Client: The target is basic phospholipase A2 homolog ecarpholin S, from Echis carinatus: SVVELGKMIIQETGKSPFPSYTSYGCFCGGGERGPPLDATDRCCLAHSCCYDTLPDCSPKTDRYKYKRENGEIICENSTSCKKRICECDKAVAVCLRKNLNTYNKKYTYYPNFWCKGDIEKC

The starting nanobody, numbered sequentially along its chain: QLQLVESGGGLVQPGGSLRLSCEASGFTSNLLVVGWYRQAPGKQRELVAFIVKDGYAQYADSVKGRFTISRDNAKNTVYLQMNSLRPEDTAIYYCAKLALKSFWSDDDDYEYWGKGTPVTVSS

Modelled complex:
């Protein structure tokens, strides 16, 4: 759920999801049209694409459990949806961490109507 | 009820200035992002500028350096200072409350639009 994702983002990046990632670029927080603005935005596109592989799951609301071993996020086995959502969320949290060095404050609140490319393909 | 009311439009000569105001009422504390848009006759509506609650702002390329967006959170009011006006700035100017993107908000986070204030720049 958004609860676990938010915790992962804080733990990995040191940034609160609000305001740092809730409306960033064309894809962080949601969006369909590119182009992705930078590496951070590409992380969020990949995350959206990951959720698109889960049409019968509820990523916003479905709570899951995870643990850390030697700093690595380990998604617990419960239901297929919970595990797969957790893996999507792990991937974006790690991706955001890798790209902190190019995070750009000017993209923190980027309205979707400024994103004028084609619908991005996964 | 939730309302955005624009004021300050009018007729002005090229090179002149106008200050538009957008007063919000009925909103509690969640005017996170407010934008100014404009629509010239026969044209599509376009973004002019937006401002975030913390003061971060961005501008369309066509108005950078000439227009300044600002806000007074105590008055729930957003302003657009328009300097060095040109005939191509002639339009109806609309204030809008922008919605937070969908993953992090309720599905009910809606845009709200004012009725607009006309600006005419002519010699």
């Amino acid at each position: 759920s958004v609860v676990e994702l938010g915790k992962m983002i804080i733990q990995e990046t040191g940034k609160s999801p609000f305001p740092s990632y809730t409306s960033y670029g064309c894809f962080c927080g949601g969006g369909e049209r590119g182009p992705p603005l930078d590496a951070t935005d590409r992380c969020c596109l990949a995350h959206s694409c990951c959720y698109d592989t889960l049409p019968d799951c509820s990523p916003k609301t479905d709570r899951y459990k995870y643990k850390r071993e030697n700093g690595e996020i380990i998604c617990e086995n419960s239901t297929s949806c919970k595990k797969r959502i957790c893996e999507c969320d792990k991937a974006v949290a790690v991706c955001l961490r890798k790209n902190l060095n190019t995070y750009n404050k000017k993209y923190t609140y980027y309205p979707n109507f400024w994103c004028k490319g084609d619908i991005e393909k996964c | 009820q939730l309302q955005l009311v624009e004021s300050g439009g009018g007729l002005v000569q090229p090179g002149g200035s106008l200050r538009l105001s957008c007063e919000a009422s009925g909103f509690t504390s969640n005017l996170l992002v407010v934008g100014w848009y404009r629509q010239a006759p026969g044209k599509q509506r376009e973004l002019v500028a937006f401002i975030v609650k913390d003061g971060y702002a961005q501008y369309a390329d066509s108005v950078k350096g000439r227009f300044t967006i600002s806000r007074d959170n105590a008055k729930n009011t957003v302003y657009l200072q328009m300097n060095s006006l040109r005939p191509e700035d002639t339009a109806i100017y609309y204030c809008a409350k922008l919605a937070l993107k969908s993953f992090w908000s309720d599905d009910d986070d809606y845009e709200y639009w004012g009725k607009g204030t006309p600006v005419t720049v002519s010699s």

Consultant: All structures and mutation effects discussed here are computed predictions, not measurements.

Client: Does the first step, V52A with F103W, reduce the binder's affinity?

Consultant: Yes, predicted affinity falls, so the starting design remains the template, the best design so far. Neither version has a reliable pose, so contacts cannot explain this result of changing CDR2 and CDR3.

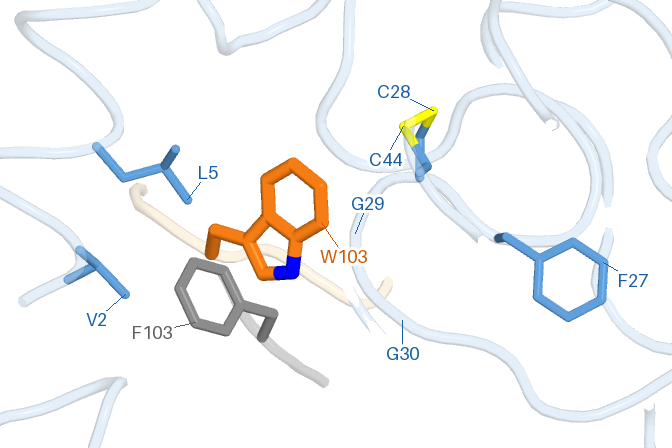
F103W, with the old side chain gray, the new one orange, and target residues including Leu5, Phe27 and Cys44 blue. The close-ups each come from a single predicted structure, whose polar contacts are dashed; the text follows the consensus of the predictions, so the two can differ.

Client: What is the expected effect of W104T with S105D?

Consultant: They are expected to diminish binding. CDR3 loses a large aromatic ring and gains a negative charge, but the poses are too uncertain to show why that matters.

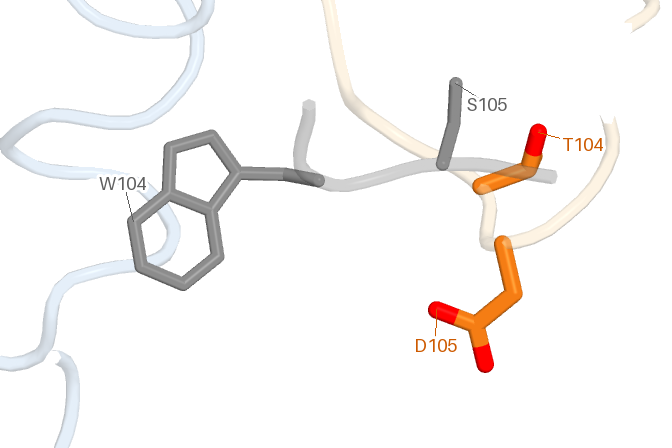
W104T and S105D, with the old binder laid onto the new pose and no target residue close enough to draw.

Client: With K101Y and W104S, does the binder hold on any differently?

Consultant: Yes, its predicted hold weakens. CDR3 trades a positive charge for a ring, and tryptophan for a small polar group. Again there is no dependable pose to interpret.

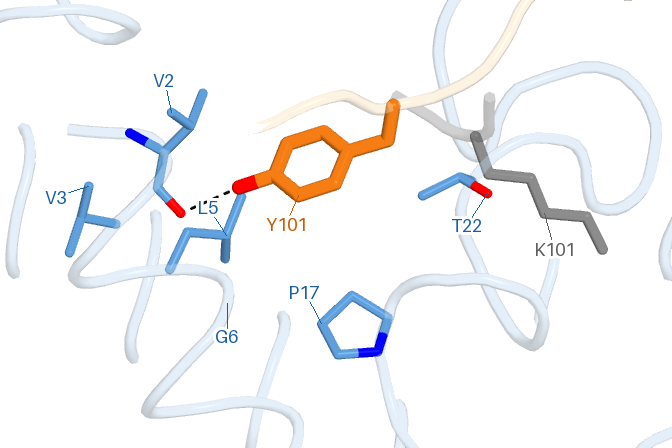
K101Y, with the old binder overlaid on the new pose, near target residues including Val2, Leu5 and Pro17.

Client: Is F103W with W104F an upgrade or a downgrade?

Consultant: A slight predicted upgrade, and it becomes the template. A credible pose now appears. Binder Trp103 lies against target Leu5, Ile9, Tyr21, Thr22, Cys28, Gly29 and Cys44, while binder Phe104 meets target Val2, Pro17 and Thr22. This largely nonpolar surface plausibly suits aromatic rings, though neither mutation can be credited alone.

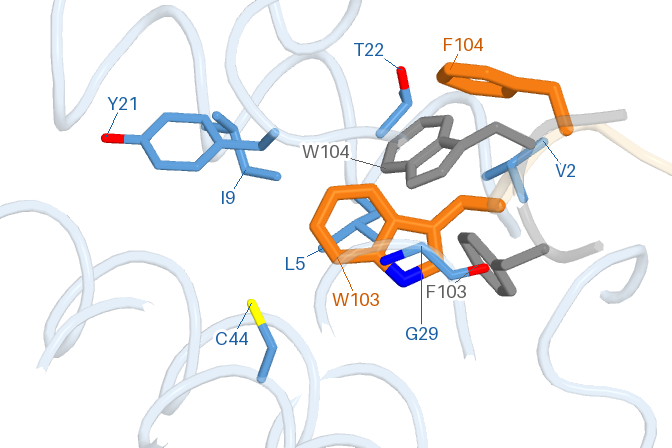
F103W and W104F among target residues including Val2, Leu5, Ile9 and Tyr21.

Client: Does L32I make the binder stick better?

Consultant: No, modelled binding worsens. In CDR1, Leu32 only grazes target Phe18 and Tyr109, yet with isoleucine the pose becomes uncertain. Branching nearer the backbone may disturb the loop, but such light contacts do not settle it.

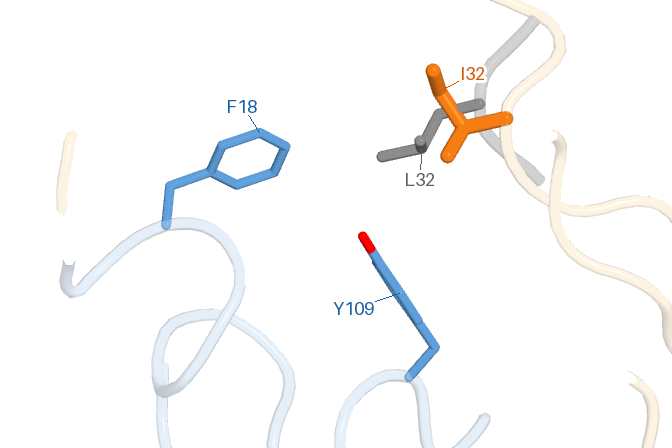
L32I beside target Phe18 and Tyr109.

Client: Does D106P reduce affinity?

Consultant: Yes, it is predicted to. Binder Asp106 has no stable target contact, and the proline variant cannot be placed reliably. Proline may restrict the CDR3 backbone unfavorably.

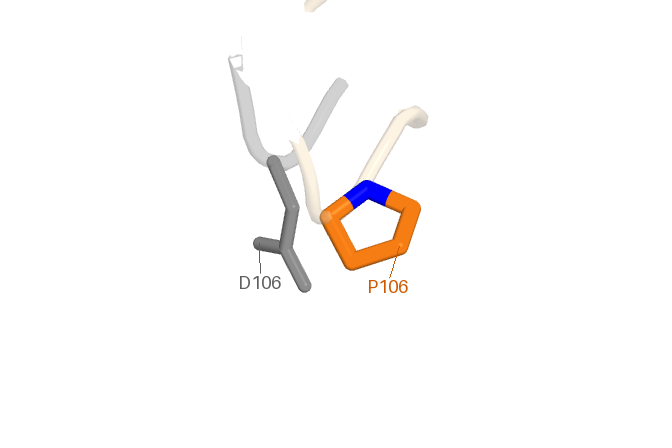
D106P, with no target residue close enough to draw.

Client: In short, what should I expect from Y56L with S102G?

Consultant: Little expected effect, so the template stays. Binder Tyr56 brushes target Lys106, and binder Ser102 shares a backbone hydrogen bond with target Gly29. The variant has no trustworthy pose, so whether those contacts survive is unclear.

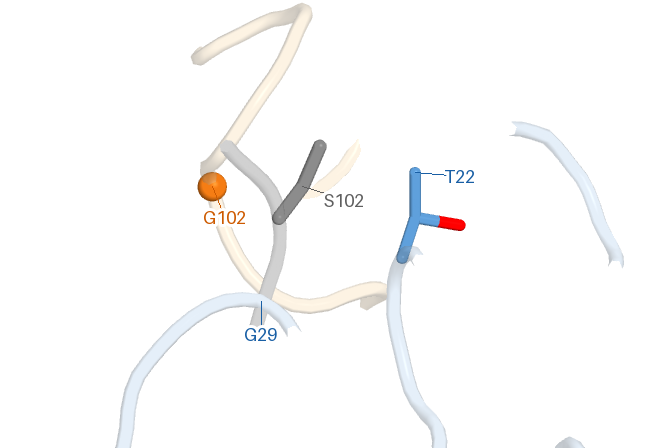
S102G near target Thr22 and Gly29.

Client: If we swap in K101N and W103S, does the hold change?

Consultant: Yes, the binder is predicted to lose hold, and its pose becomes unreliable. In the template, Lys101 hydrogen-bonds with target Ser23, Gly25 and Tyr110, and Trp103 covers the patch around target Leu5 and Ile9. Shorter side chains probably cannot reach as far, although this step cannot divide the blame.

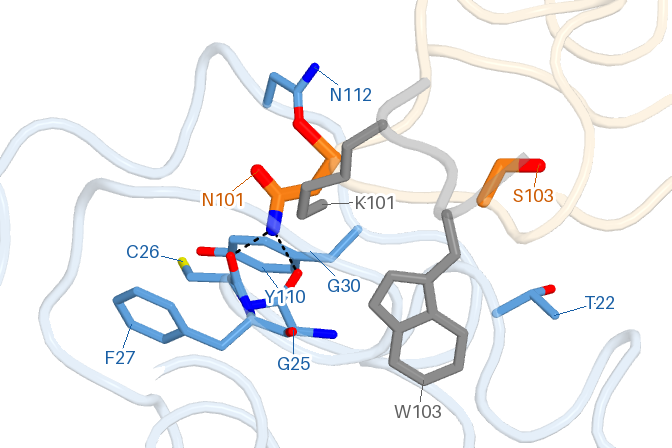
K101N and W103S, with the old binder overlaid on the new pose, near target residues including Gly25, Tyr110 and Asn112.

Client: Upgrade or downgrade for L32M with Q58Y?

Consultant: A predicted downgrade. Binder Gln58, in CDR2, hydrogen-bonds to the backbone of target Lys106 and rests against target Trp114. Tyrosine may not reproduce that bond, but methionine also replaces the lightly contacting Leu32, and no clear pose remains to distinguish their effects.

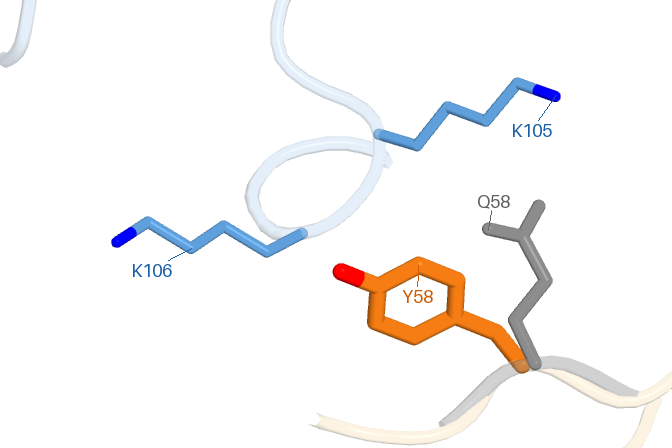
Q58Y near target Lys105 and Lys106, with the old binder laid onto the new pose.

Client: Does Y56F help the binder stick?

Consultant: Yes, predicted binding improves, and this becomes the template. Where tyrosine only skims target Lys106, binder Phe56 settles against it. Removing the hydroxyl may let the ring sit closer to the lysine's hydrocarbon stem. Binder Phe104 also gains contact with target Gly6.

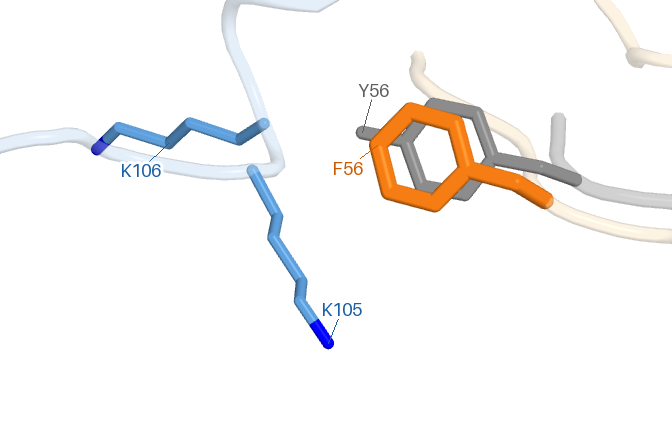
Y56F beside target Lys105 and Lys106.

Client: Does V52A with S102N lower affinity?

Consultant: No, it raises predicted affinity, and both mutations join the template. Binder position 52 still touches target Tyr109, and position 102 keeps its backbone bond to target Gly29. Binder Leu32 and Asp54 now press against that tyrosine, with Asp54 adding a hydrogen bond. The smaller alanine may let its neighbors close in, but its contribution is not isolated, and it was part of an unfavorable pair in the first step.

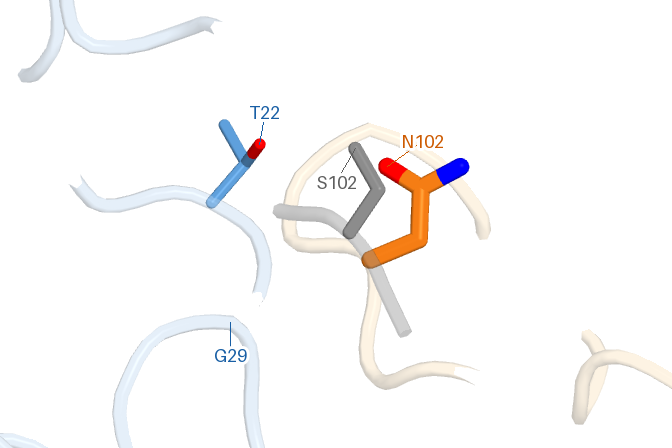
S102N near target Thr22 and Gly29.

Client: What is the expected effect of A52Y?

Consultant: Essentially none is expected, so alanine stays. The new tyrosine retains contact with target Tyr109 and hydrogen-bonds to the backbones of target Lys105, Lys106 and Thr108. Binder Asp54 also gains a salt bridge to target Lys105. However, binder Tyr37 and Leu47 lose their packing against target Phe113, and Leu47 leaves target Pro111, so gains and losses may cancel.

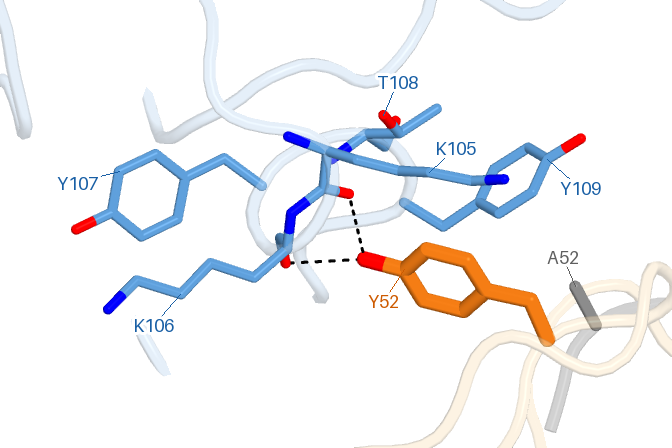
A52Y alongside target residues Lys105 through Tyr109.

Client: With F50L and L100N, does the binder hold on differently?

Consultant: Yes, its predicted hold is far weaker, with no reliable pose. In the template, Phe50 of CDR2 contacts target Tyr109, Pro111 and Trp114, while Leu100 of CDR3 contacts target Ser23, Tyr109 and Pro111. Shrinking one and making the other polar probably undermines a shared hydrophobic cluster.

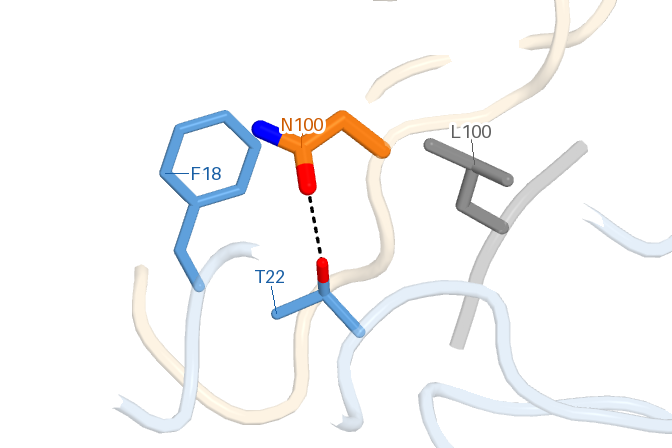
L100N near target Phe18 and Thr22, with the old binder overlaid on the new pose.

Client: Is V34M with D109N an upgrade or a downgrade?

Consultant: A predicted upgrade, and both enter the template. Binder Asp109, in CDR3, has no steady partner, whereas asparagine there hydrogen-bonds to target Asn112. Its neutral amide can both donate and accept, which may suit that partner. Binder position 34 has no persistent target contact either way, though methionine could help indirectly. Binder Gln58 loses its contact with target Trp114.

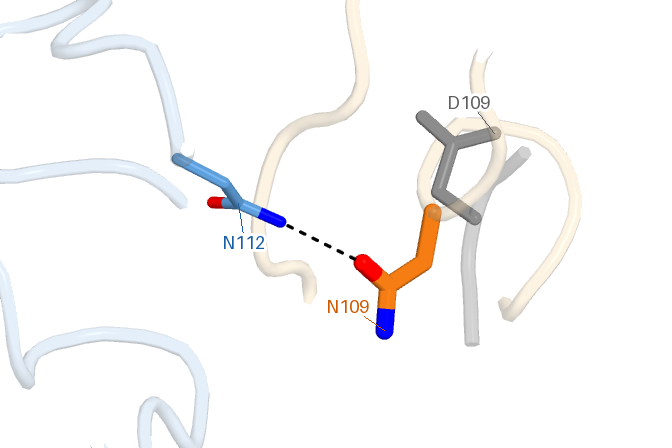
D109N beside target Asn112.

Client: Does D54L with F104T make the binder stick better?

Consultant: No, computed binding is far worse. Leucine at binder position 54 loses both the hydrogen bond and the packing with target Tyr109. Binder Thr104 keeps only target Thr22, giving up Val2, Gly6 and Pro17. Two separate patches lose contacts, and either could account for much of the drop.

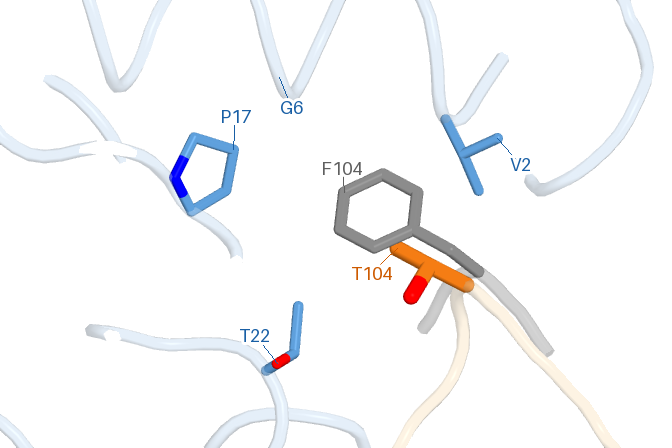
F104T with target Val2, Gly6, Pro17 and Thr22.

Client: Does K101R with D106S reduce affinity?

Consultant: No, predicted affinity stays about level, and the template is unchanged. Like lysine, binder Arg101 hydrogen-bonds to the target backbone at Gly25 and Tyr110, and it also reaches that of Ser23 and Cys28. Possibly offsetting this, binder Ala99 and Asn102 lose their backbone bonds to target Asn112 and Gly29, respectively. Binder position 106 still has no lasting contact.

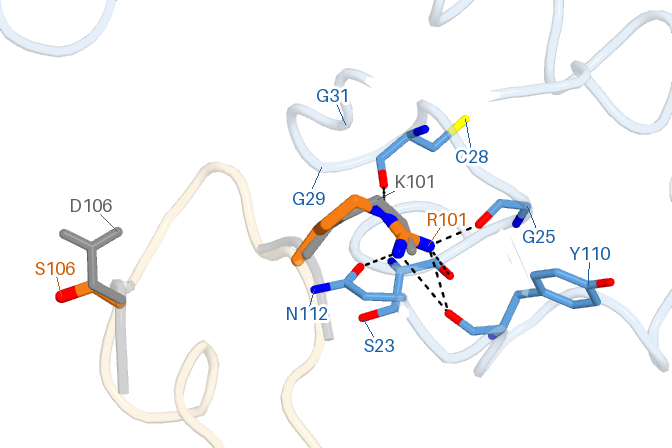
K101R and D106S, with target residues including Ser23, Gly25, Cys28 and Tyr110.

Client: Briefly, what should S105Y do to binding?

Consultant: It is expected to make little difference, so serine stays. Neither side chain at this CDR3 position engages the target consistently, so the ring apparently adds little, despite some shuffling of contacts elsewhere.

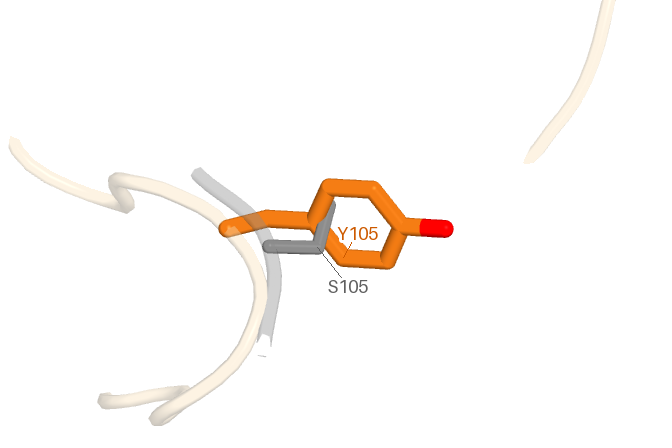
S105Y, with no target residue near enough to draw.

Client: If we swap in Q58L, does the hold change?

Consultant: Yes, the modelled hold weakens, so glutamine stays. Leucine touches target Trp114 but cannot make glutamine's hydrogen bond to the backbone of target Lys106. Binder Lys101 also loses contact with target Cys28. The polar bond seems worth more here than the added nonpolar contact.

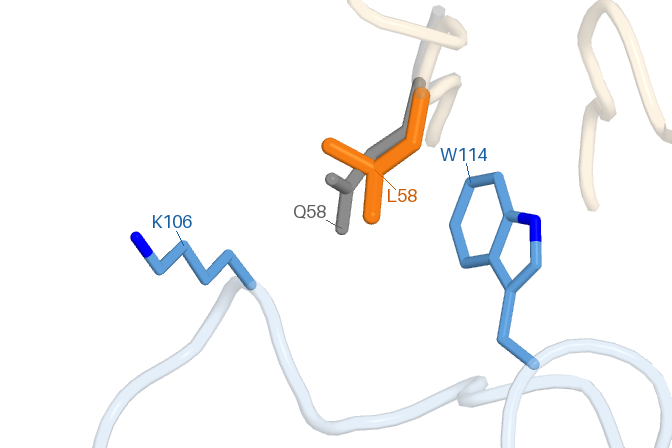
Q58L with target Lys106 and Trp114.

Client: Which design is best overall?

Consultant: The template carrying V34M, V52A, Y56F, S102N, F103W, W104F and D109N. It is predicted to bind far better than the start, with moderate confidence in its interface.

Its sequence is: QLQLVESGGGLVQPGGSLRLSCEASGFTSNLLVMGWYRQAPGKQRELVAFIAKDGFAQYADSVKGRFTISRDNAKNTVYLQMNSLRPEDTAIYYCAKLALKNWFSDDDNYEYWGKGTPVTVSS

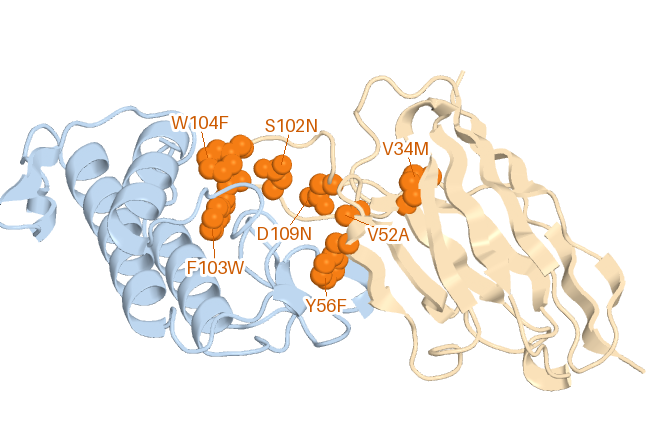
The whole final complex, with the target pale blue, the binder pale orange, and side chains that differ from the start as orange spheres.

Client: What does this target want from a binder?

Consultant: The predictions favor aromatic rings at binder positions 103 and 104, with tryptophan against target Leu5, Ile9 and Tyr21, and phenylalanine against target Val2, Gly6 and Pro17. Binder position 101 suits a long, positive hydrogen-bond donor, lysine or arginine, that reaches the target backbone at Gly25 and Tyr110.

Around target Tyr109 and Pro111, they favor hydrophobic packing from binder Leu32, Phe50, Phe56 and Leu100, with framework Tyr37 and Leu47 covering target Phe113. Polar partners complete the site: binder Asp54 for target Tyr109, binder Gln58 for the backbone of target Lys106, and binder Asn109 for target Asn112.

In the binder, they disfavor isoleucine at 32, leucine at 58 and proline at 106. Judging only from paired mutations, they also disfavor small polar residues at 100, 101, 103 and 104, and leucine at 50 or 54. Enlarging position 52 or 105 to tyrosine brings no predicted gain.